The binding site on this CHY-type domain-containing protein from Saccharomycetales consists mostly of loops, with a short helical stretch alongside. It mixes small hydrophobic side chains, histidines, acidic groups and exposed backbone. A binder must cover the nonpolar patches while finding partners for the polar groups it shields from water.

The target sequence is: MPLVLGPVVDNETRCVHYHSSLDVIAIKFKCCGRFYPCYKCHEECETHPVEKWPKAELATAQIILCGCCKSLLTFLEYSGHGDRCMSCGANFNPGCSNHYDIYFDVEKKKERITDEI

The starting design is an antibody Fv: VH: EVQLQESGPSLVKPSQTLSLTCSVTGDSVTSSVRSWIRKFPGNKLEYMGYINEEGDLYYHPSLKSRISITRDTSKNQYYLQLNSVTTEDTATYYCASGLLKVWGAGTTVTVSS VL: DIVLTQSPATLSVTPGDSVSLSCRASQSVNVKLHWYQQKSHESPRLLIKYADMLASGIPSRFSGSGSGTDFTLSINSVETEDFGMYFCQQGFFNKWTFGGGTKLEIK

Backbone model:
Amino acid sequence: MPLVLGPVVDNETRCVHYHSSLDVIAIKFKCCGRFYPCYKCHEECETHPVEKWPKAELATAQIILCGCCKSLLTFLEYSGHGDRCMSCGANFNPGCSNHYDIYFDVEKKKERITDEI
Amino acid sequence: EVQLQESGPSLVKPSQTLSLTCSVTGDSVTSSVRSWIRKFPGNKLEYMGYINEEGDLYYHPSLKSRISITRDTSKNQYYLQLNSVTTEDTATYYCASGLLKVWGAGTTVTVSS
Amino acid sequence: DIVLTQSPATLSVTPGDSVSLSCRASQSVNVKLHWYQQKSHESPRLLIKYADMLASGIPSRFSGSGSGTDFTLSINSVETEDFGMYFCQQGFFNKWTFGGGTKLEIK
């Protein structure tokens, strides 16, 4: 099991910034190879900027840690299973997809917006 | 540059509520985790609790029945209330942010009849 | 609660000496241990995070080591500005606690 840095608040990788019952992942950062629960944890602990994982690596690099079962997942395994861990069935926070473009070279979802805004 | 400044009374009577304000300049009060820490006579530090960017709270279990941390985004401030104080609550109180990287100057509160 | 025991309580040295300060945890905190300096009439300042990572703006004469239960802060060639209190703090989950401190004073 990889060491998770940052201000983790429990044994399922929740942190001081995000600790709802669904906030149970940590992410390996391309720039340093270290696991943090979220980008704010990385930003507060490191002095270098976040480097996104290239699209070519998203199917093969083991970059998501499930805090519930400690399995390592690729981005495609993590994002392709309906907001649940494919190993243990734990529910993930679906809102994390709003931050994918911080960590991964993926196309942004088209959300807009003002139409109801 | 983020700066924090505590304010409030320097003397509080036993059984009253201690209320302190932390004024934040240089960023929004909601953009970082905002903490309270106190230092007792004899140099013992105690982490009291926080309010995070989303408004979620954490309180140290020993204080949970007496502590409240709140914030006011329009004033860019966050607050500590500690109820039913005793002389054992005499300490220097600090606000801090960013995983205790940025600290205020501290304010000394004496609890005495 | 995780208790942090710092030793020695007071360390008297002459500027130029190299020193080591100890922090022991009552149970493993992995590497989630941080060091702070507090000089007279100042607020605490973060020196070392996660056992051995030097905080921004801190001189390289400070270093940290250890994991599990035993941690050391080292100061290579103490300068006059280094005298004051040093605290360790464990960041293992939400039950953050501080050590009792080591006073570094001039001999």

All structures and binding outcomes described here are computed, and none has been measured. Heavy-chain residues carry the prefix H:, light-chain residues L:, and target residues no prefix. Numbering runs sequentially along each chain.

At the outset, the heavy chain lies against target residues Val16, His17 and His19. The light chain follows the loop from Leu3 to Asn11 and also reaches the helical Cys45. Each variant is made from, and compared with, the best design so far, called the working design.

## Variant 1: H:Glu54→Pro

With H:Glu54→Pro in place, the binder is predicted to underperform the working design. The glutamate, in CDR-H2, only grazes His17 and Tyr18, and the proline variant cannot be placed reliably on the target. Such light contact does not explain the loss. Proline restricts the backbone and may disturb a loop whose other residues engage the target.

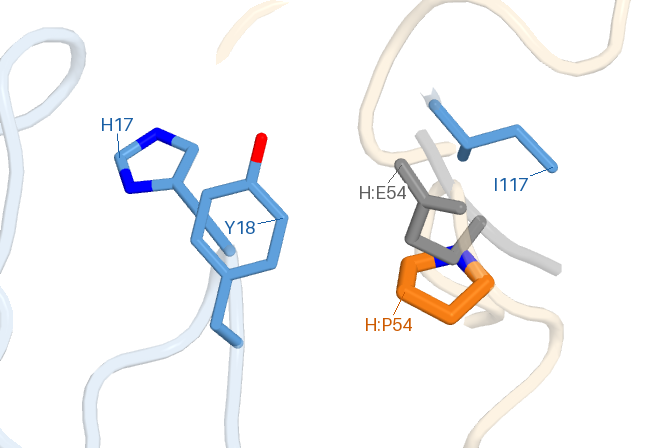
H:Glu54→Pro near His17 and Tyr18, with the old side chain in gray, the new one in orange and target residues in blue. Each close-up shows one of several predicted models, with close polar atoms joined by dashes; a bond that most other predictions lack is treated as absent in the text.

## Variant 2: L:Phe93→Asn

The predicted binding call for L:Phe93→Asn is a loss. The CDR-L3 phenylalanine lies along Val8, Val9, Asp10 and Asn11, whereas the asparagine variant has no dependable modelled position. A small polar amide probably cannot replace the broad nonpolar face that the ring presents to this stretch.

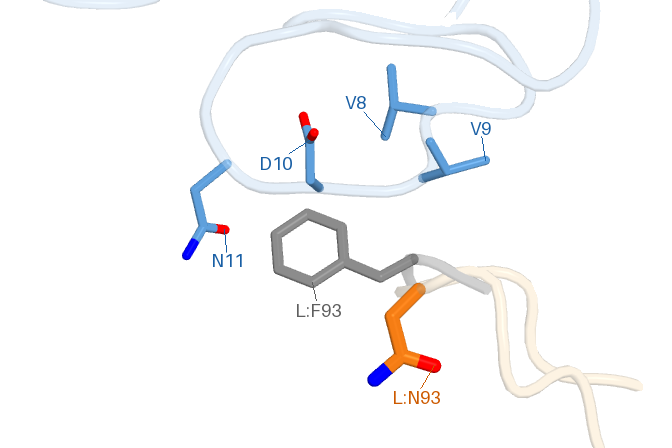
L:Phe93→Asn beside Val8, Val9, Asp10 and Asn11.

## Variant 3: L:Tyr50→Glu

Predicted affinity following L:Tyr50→Glu turns out much higher. The CDR-L2 tyrosine hydrogen-bonds to the Gly6 backbone and rests against Gly6 and Cys45. Glutamate keeps a hydrogen bond to that backbone but leans on Leu5 instead.

Its neighbours also gain contacts: L:Lys32 bonds to the Gly6 backbone, L:Lys49 bonds to the Glu44 backbone, and L:Met53 meets Cys45. Removing the bulky ring may let the light chain settle closer, and the carboxylate may help position the lysines. This variant becomes the working design.

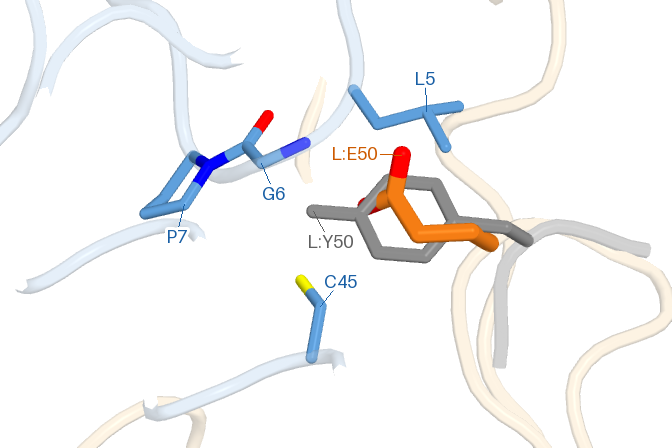
L:Tyr50→Glu among Leu5, Gly6, Pro7 and Cys45.

## Variant 4: H:Leu99→Glu

For H:Leu99→Glu, the computed result is a large loss relative to the working design. The CDR-H3 leucine sits against Pro7 and Glu44, and with glutamate no convincing complex emerges. The change would put a charge against the nonpolar proline ring and close to another carboxylate, both plausible penalties.

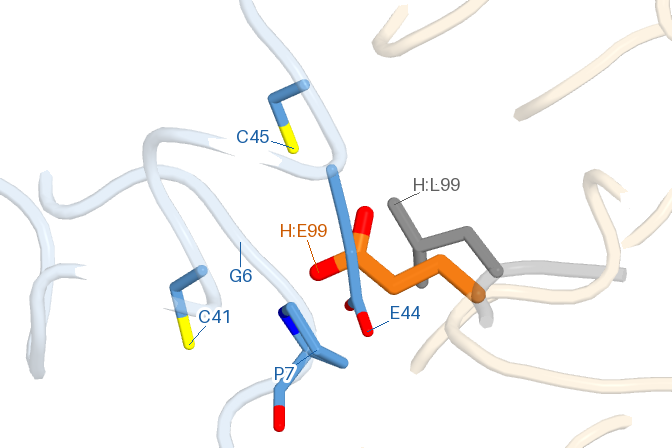
H:Leu99→Glu laid onto the working design's pose, near Pro7, Glu44 and Cys45.

## Variant 5: L:Lys32→Trp

L:Lys32→Trp is predicted to bind far more loosely than the working design. This CDR-L1 lysine hydrogen-bonds to the backbone at both Val4 and Gly6; the tryptophan variant's placement is uncertain. A flexible chain ending in an ammonium group can serve several backbone carbonyls at once. A rigid indole, with a single donor, probably cannot reproduce that geometry.

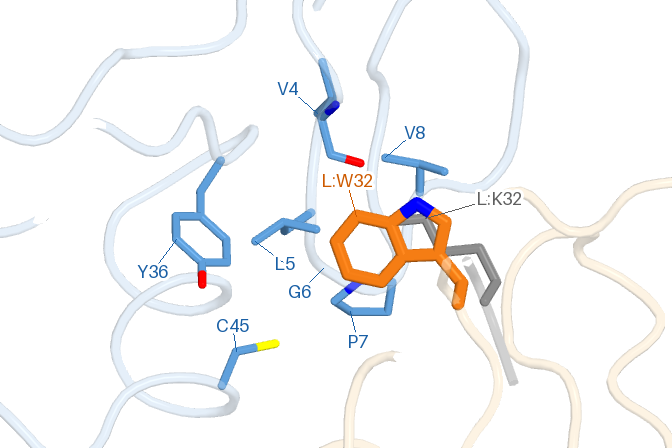
L:Lys32→Trp superimposed on the working design's pose, beside Val4, Leu5 and Gly6.

## Variant 6: H:Leu99→Arg

Predicted affinity for the H:Leu99→Arg variant goes down sharply. Again the leucine that contacts Pro7 and Glu44 is removed, and no reliable binding arrangement is found. Arginine could in principle pair with Glu44, yet both signs of charge fare badly here. The likelier requirement is a compact hydrophobic side chain against Pro7.

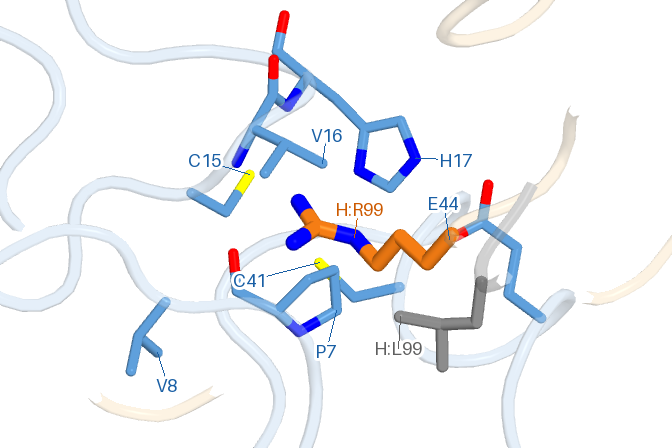
H:Leu99→Arg laid onto the working design's pose, near Pro7, Val16 and Glu44.

## Variant 7: H:Tyr50→Ile

With H:Tyr50→Ile in place, the binder is expected to fall far short of the working design. The heavy-chain tyrosine, in CDR-H2, covers Val16, and the isoleucine variant yields no trustworthy complex. Isoleucine is hydrophobic too, but it is shorter and branches near the backbone, so it may fail to fill the same space.

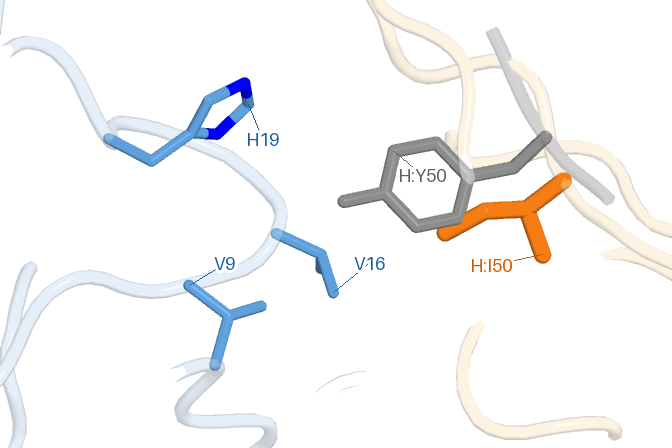
H:Tyr50→Ile near Val9, Val16 and His19.

## Variant 8: L:Ser56→Lys

The predicted binding call for L:Ser56→Lys is essentially no change. Serine and lysine alike only brush Thr47 from CDR-L2. L:Met53 picks up a contact with Glu46, without evident benefit. The position probably lies at the rim, where a longer, charged side chain can stay in water. The working design keeps its serine.

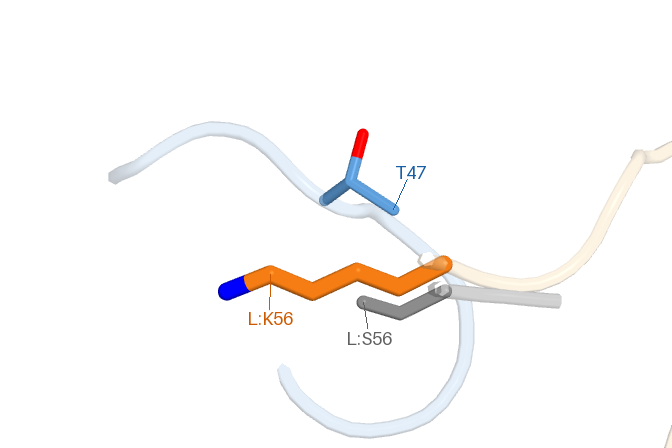
L:Ser56→Lys next to Thr47.

## Variant 9: H:Asn52→Ser

Computed affinity following H:Asn52→Ser turns out much lower. The CDR-H2 asparagine hydrogen-bonds to the Val16 backbone, while the serine variant has no well-defined place on the target. Serine can also form hydrogen bonds, but its shorter side chain may leave the hydroxyl out of range.

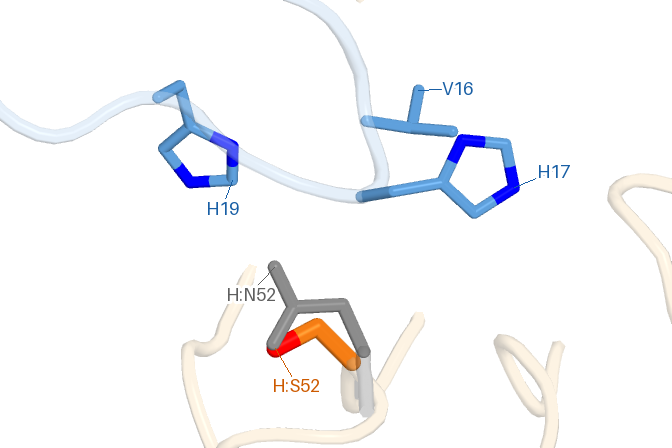
H:Asn52→Ser superimposed on the working design's pose, beside Val16, His17 and His19.

## Variant 10: L:Phe93→Arg

For L:Phe93→Arg, the prediction is a loss relative to the working design. Here the phenylalanine both spans Val8 to Asn11 and forms a backbone-to-backbone hydrogen bond with Val8. Arginine still contacts Val9 and Asp10 and hydrogen-bonds to Asn11, but it loses both interactions with Val8. The new polar bond, even with an acidic residue nearby, apparently does not compensate for the ring's fit.

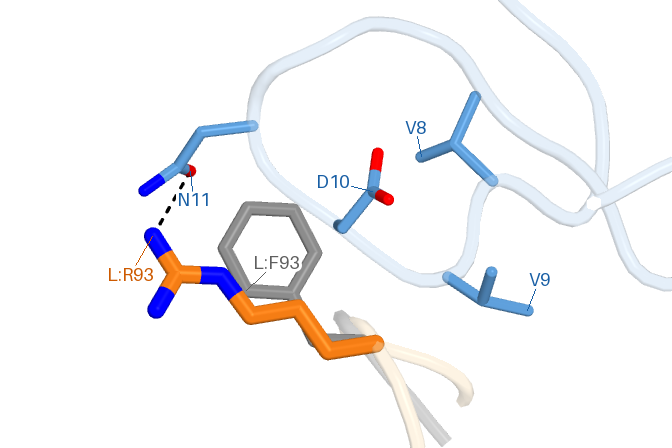
L:Phe93→Arg alongside Val8, Val9, Asp10 and Asn11.

## Variant 11: H:Glu54→Tyr

H:Glu54→Tyr is predicted to be a far looser binder than the working design. The glutamate has only marginal contact with His17 and Tyr18, yet the tyrosine variant cannot be positioned with confidence. As with proline, the contacts offer no clear explanation. Both replacements remove a charged, flexible side chain, and either property might matter.

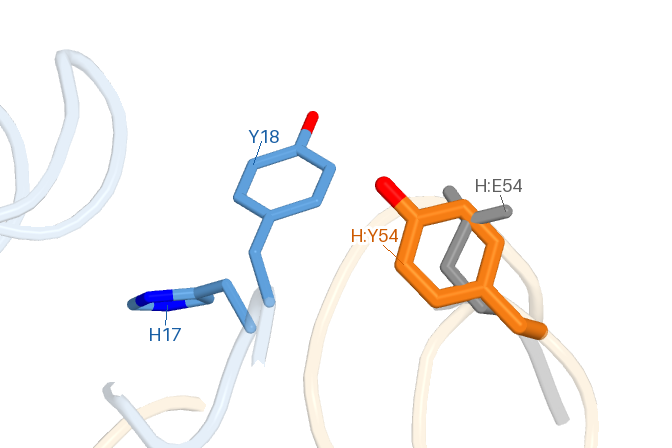
H:Glu54→Tyr laid onto the working design's pose, near His17 and Tyr18.

## Variant 12: H:Tyr50→Leu

Predicted affinity for the H:Tyr50→Leu variant goes down steeply. The tyrosine's contact with Val16 gives way to an uncertain binding arrangement. Leucine branches farther from the backbone than isoleucine and also fares badly, so hydrophobicity alone seems insufficient. The ring's shape, its reach or its hydroxyl may be needed; these variants do not distinguish among them.

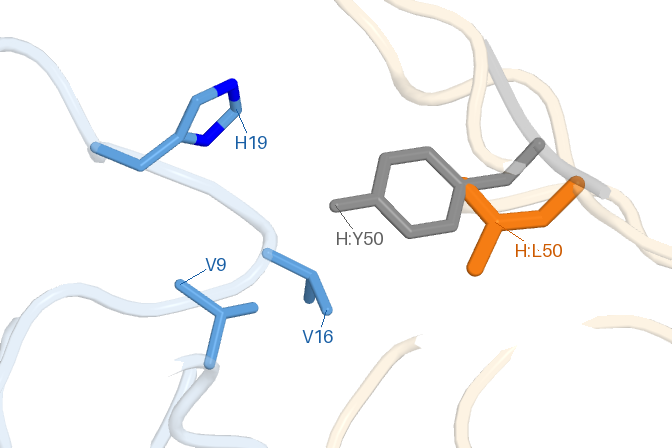
H:Tyr50→Leu near Val9, Val16 and His19.

## Variant 13: H:Gly98→Tyr

With H:Gly98→Tyr in place, the binder is predicted to underperform the working design by a wide margin. The CDR-H3 glycine scarcely reaches Glu44, whereas tyrosine makes new contacts with Pro7 and Val16. However, H:Leu99 loses Pro7, L:Val31 loses Leu3, and L:Phe93 no longer rests against Val8. The ring seems to act as a wedge, gaining local contact while displacing both chains from their partners.

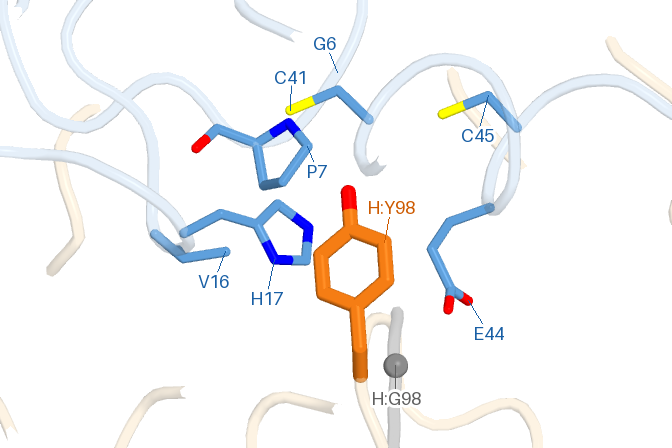
H:Gly98→Tyr among Pro7, Val16 and Glu44.

## Variant 14: H:Asn52→His

The computed binding call for H:Asn52→His is a large loss. The asparagine that bonds to the Val16 backbone is replaced, and the resulting complex is poorly defined. Histidine offers a donor and an acceptor, but on a bulkier ring. Since smaller serine also fares badly, the bond probably depends on the amide's particular length and orientation.

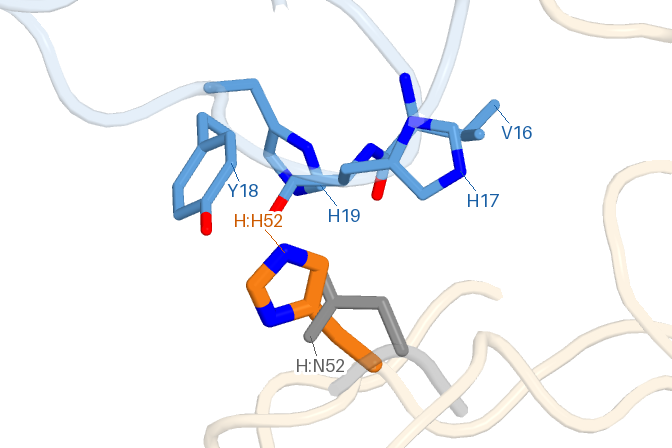
H:Asn52→His superimposed on the working design's pose, beside Val16, His17, Tyr18 and His19.

## Variant 15: L:Phe93→Glu

Modelled affinity following L:Phe93→Glu turns out lower. Of the phenylalanine's contacts from Val8 to Asn11, glutamate retains only Val9, and the backbone bond to Val8 disappears. H:Tyr50 gains a hydrogen bond to His19, which does not make up the difference. Neutral, positive and negative polar replacements all lose here, suggesting that the ring's nonpolar surface matters more than charge.

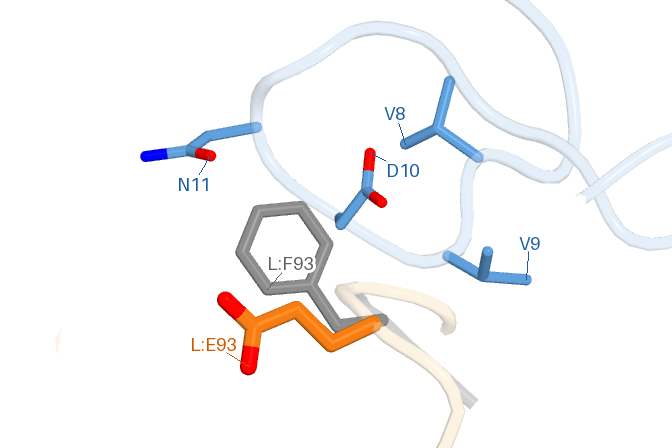
L:Phe93→Glu beside Val8, Val9, Asp10 and Asn11.

## Variant 16: L:Gly91→Asn

For L:Gly91→Asn, the predicted result is a gain over the working design. The CDR-L3 glycine lightly touches Val8, and asparagine makes similarly faint contact with Pro7 and Val8. Elsewhere, L:Glu50 now nestles against Gly6 and Cys45, while L:Trp96 loses its contact with Val16. The asparagine's own contacts do not account for the gain, which may come from a small adjustment in how the light chain sits. The change is carried forward.

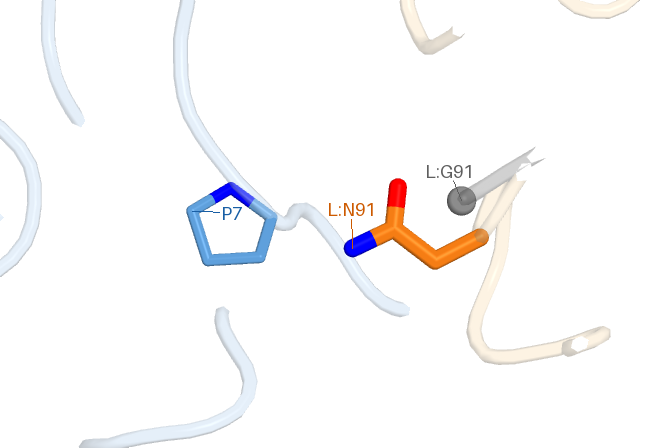
L:Gly91→Asn near Pro7.

## What the target asks of a binder

The best design combines L:Tyr50→Glu + L:Gly91→Asn. It is predicted to bind far better than the starting design, although its modelled interface is only moderately certain.

Its sequence is: VH: EVQLQESGPSLVKPSQTLSLTCSVTGDSVTSSVRSWIRKFPGNKLEYMGYINEEGDLYYHPSLKSRISITRDTSKNQYYLQLNSVTTEDTATYYCASGLLKVWGAGTTVTVSS VL: DIVLTQSPATLSVTPGDSVSLSCRASQSVNVKLHWYQQKSHESPRLLIKEADMLASGIPSRFSGSGSGTDFTLSINSVETEDFGMYFCQQNFFNKWTFGGGTKLEIK

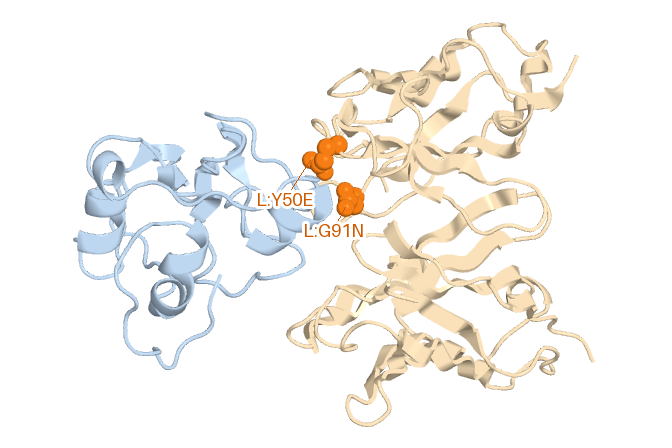
The whole final complex, with the target in pale blue, the binder in pale orange and the side chains that differ from the start as orange spheres.

The predictions favor well-placed hydrogen bonds to the target's exposed backbone. L:Lys32 serves Val4 and Gly6, L:Lys49 serves Glu44 and Cys45, and H:Asn52 serves Val16, although L:Lys49 is never itself varied. Glutamate is preferred to tyrosine at L:50, beside Gly6 and Cys45, and asparagine to glycine at L:91.

Between these polar contacts, the predictions favor nonpolar surfaces of the appropriate shape: the L:Phe93 ring along Val8 to Asn11, the H:Tyr50 ring against Val16, and the compact H:Leu99 against Pro7, Val16 and Glu44. They also favor keeping H:Gly98 small and retaining H:Glu54, while L:56 accepts either serine or lysine.

They weigh against charge at H:99, polar replacements at L:93, aliphatic replacements at H:50, a smaller or bulkier residue at H:52, and large rings at L:32, H:54 or H:98. On this site, an added contact appears useful only if the surrounding backbone bonds and nonpolar fit largely survive it.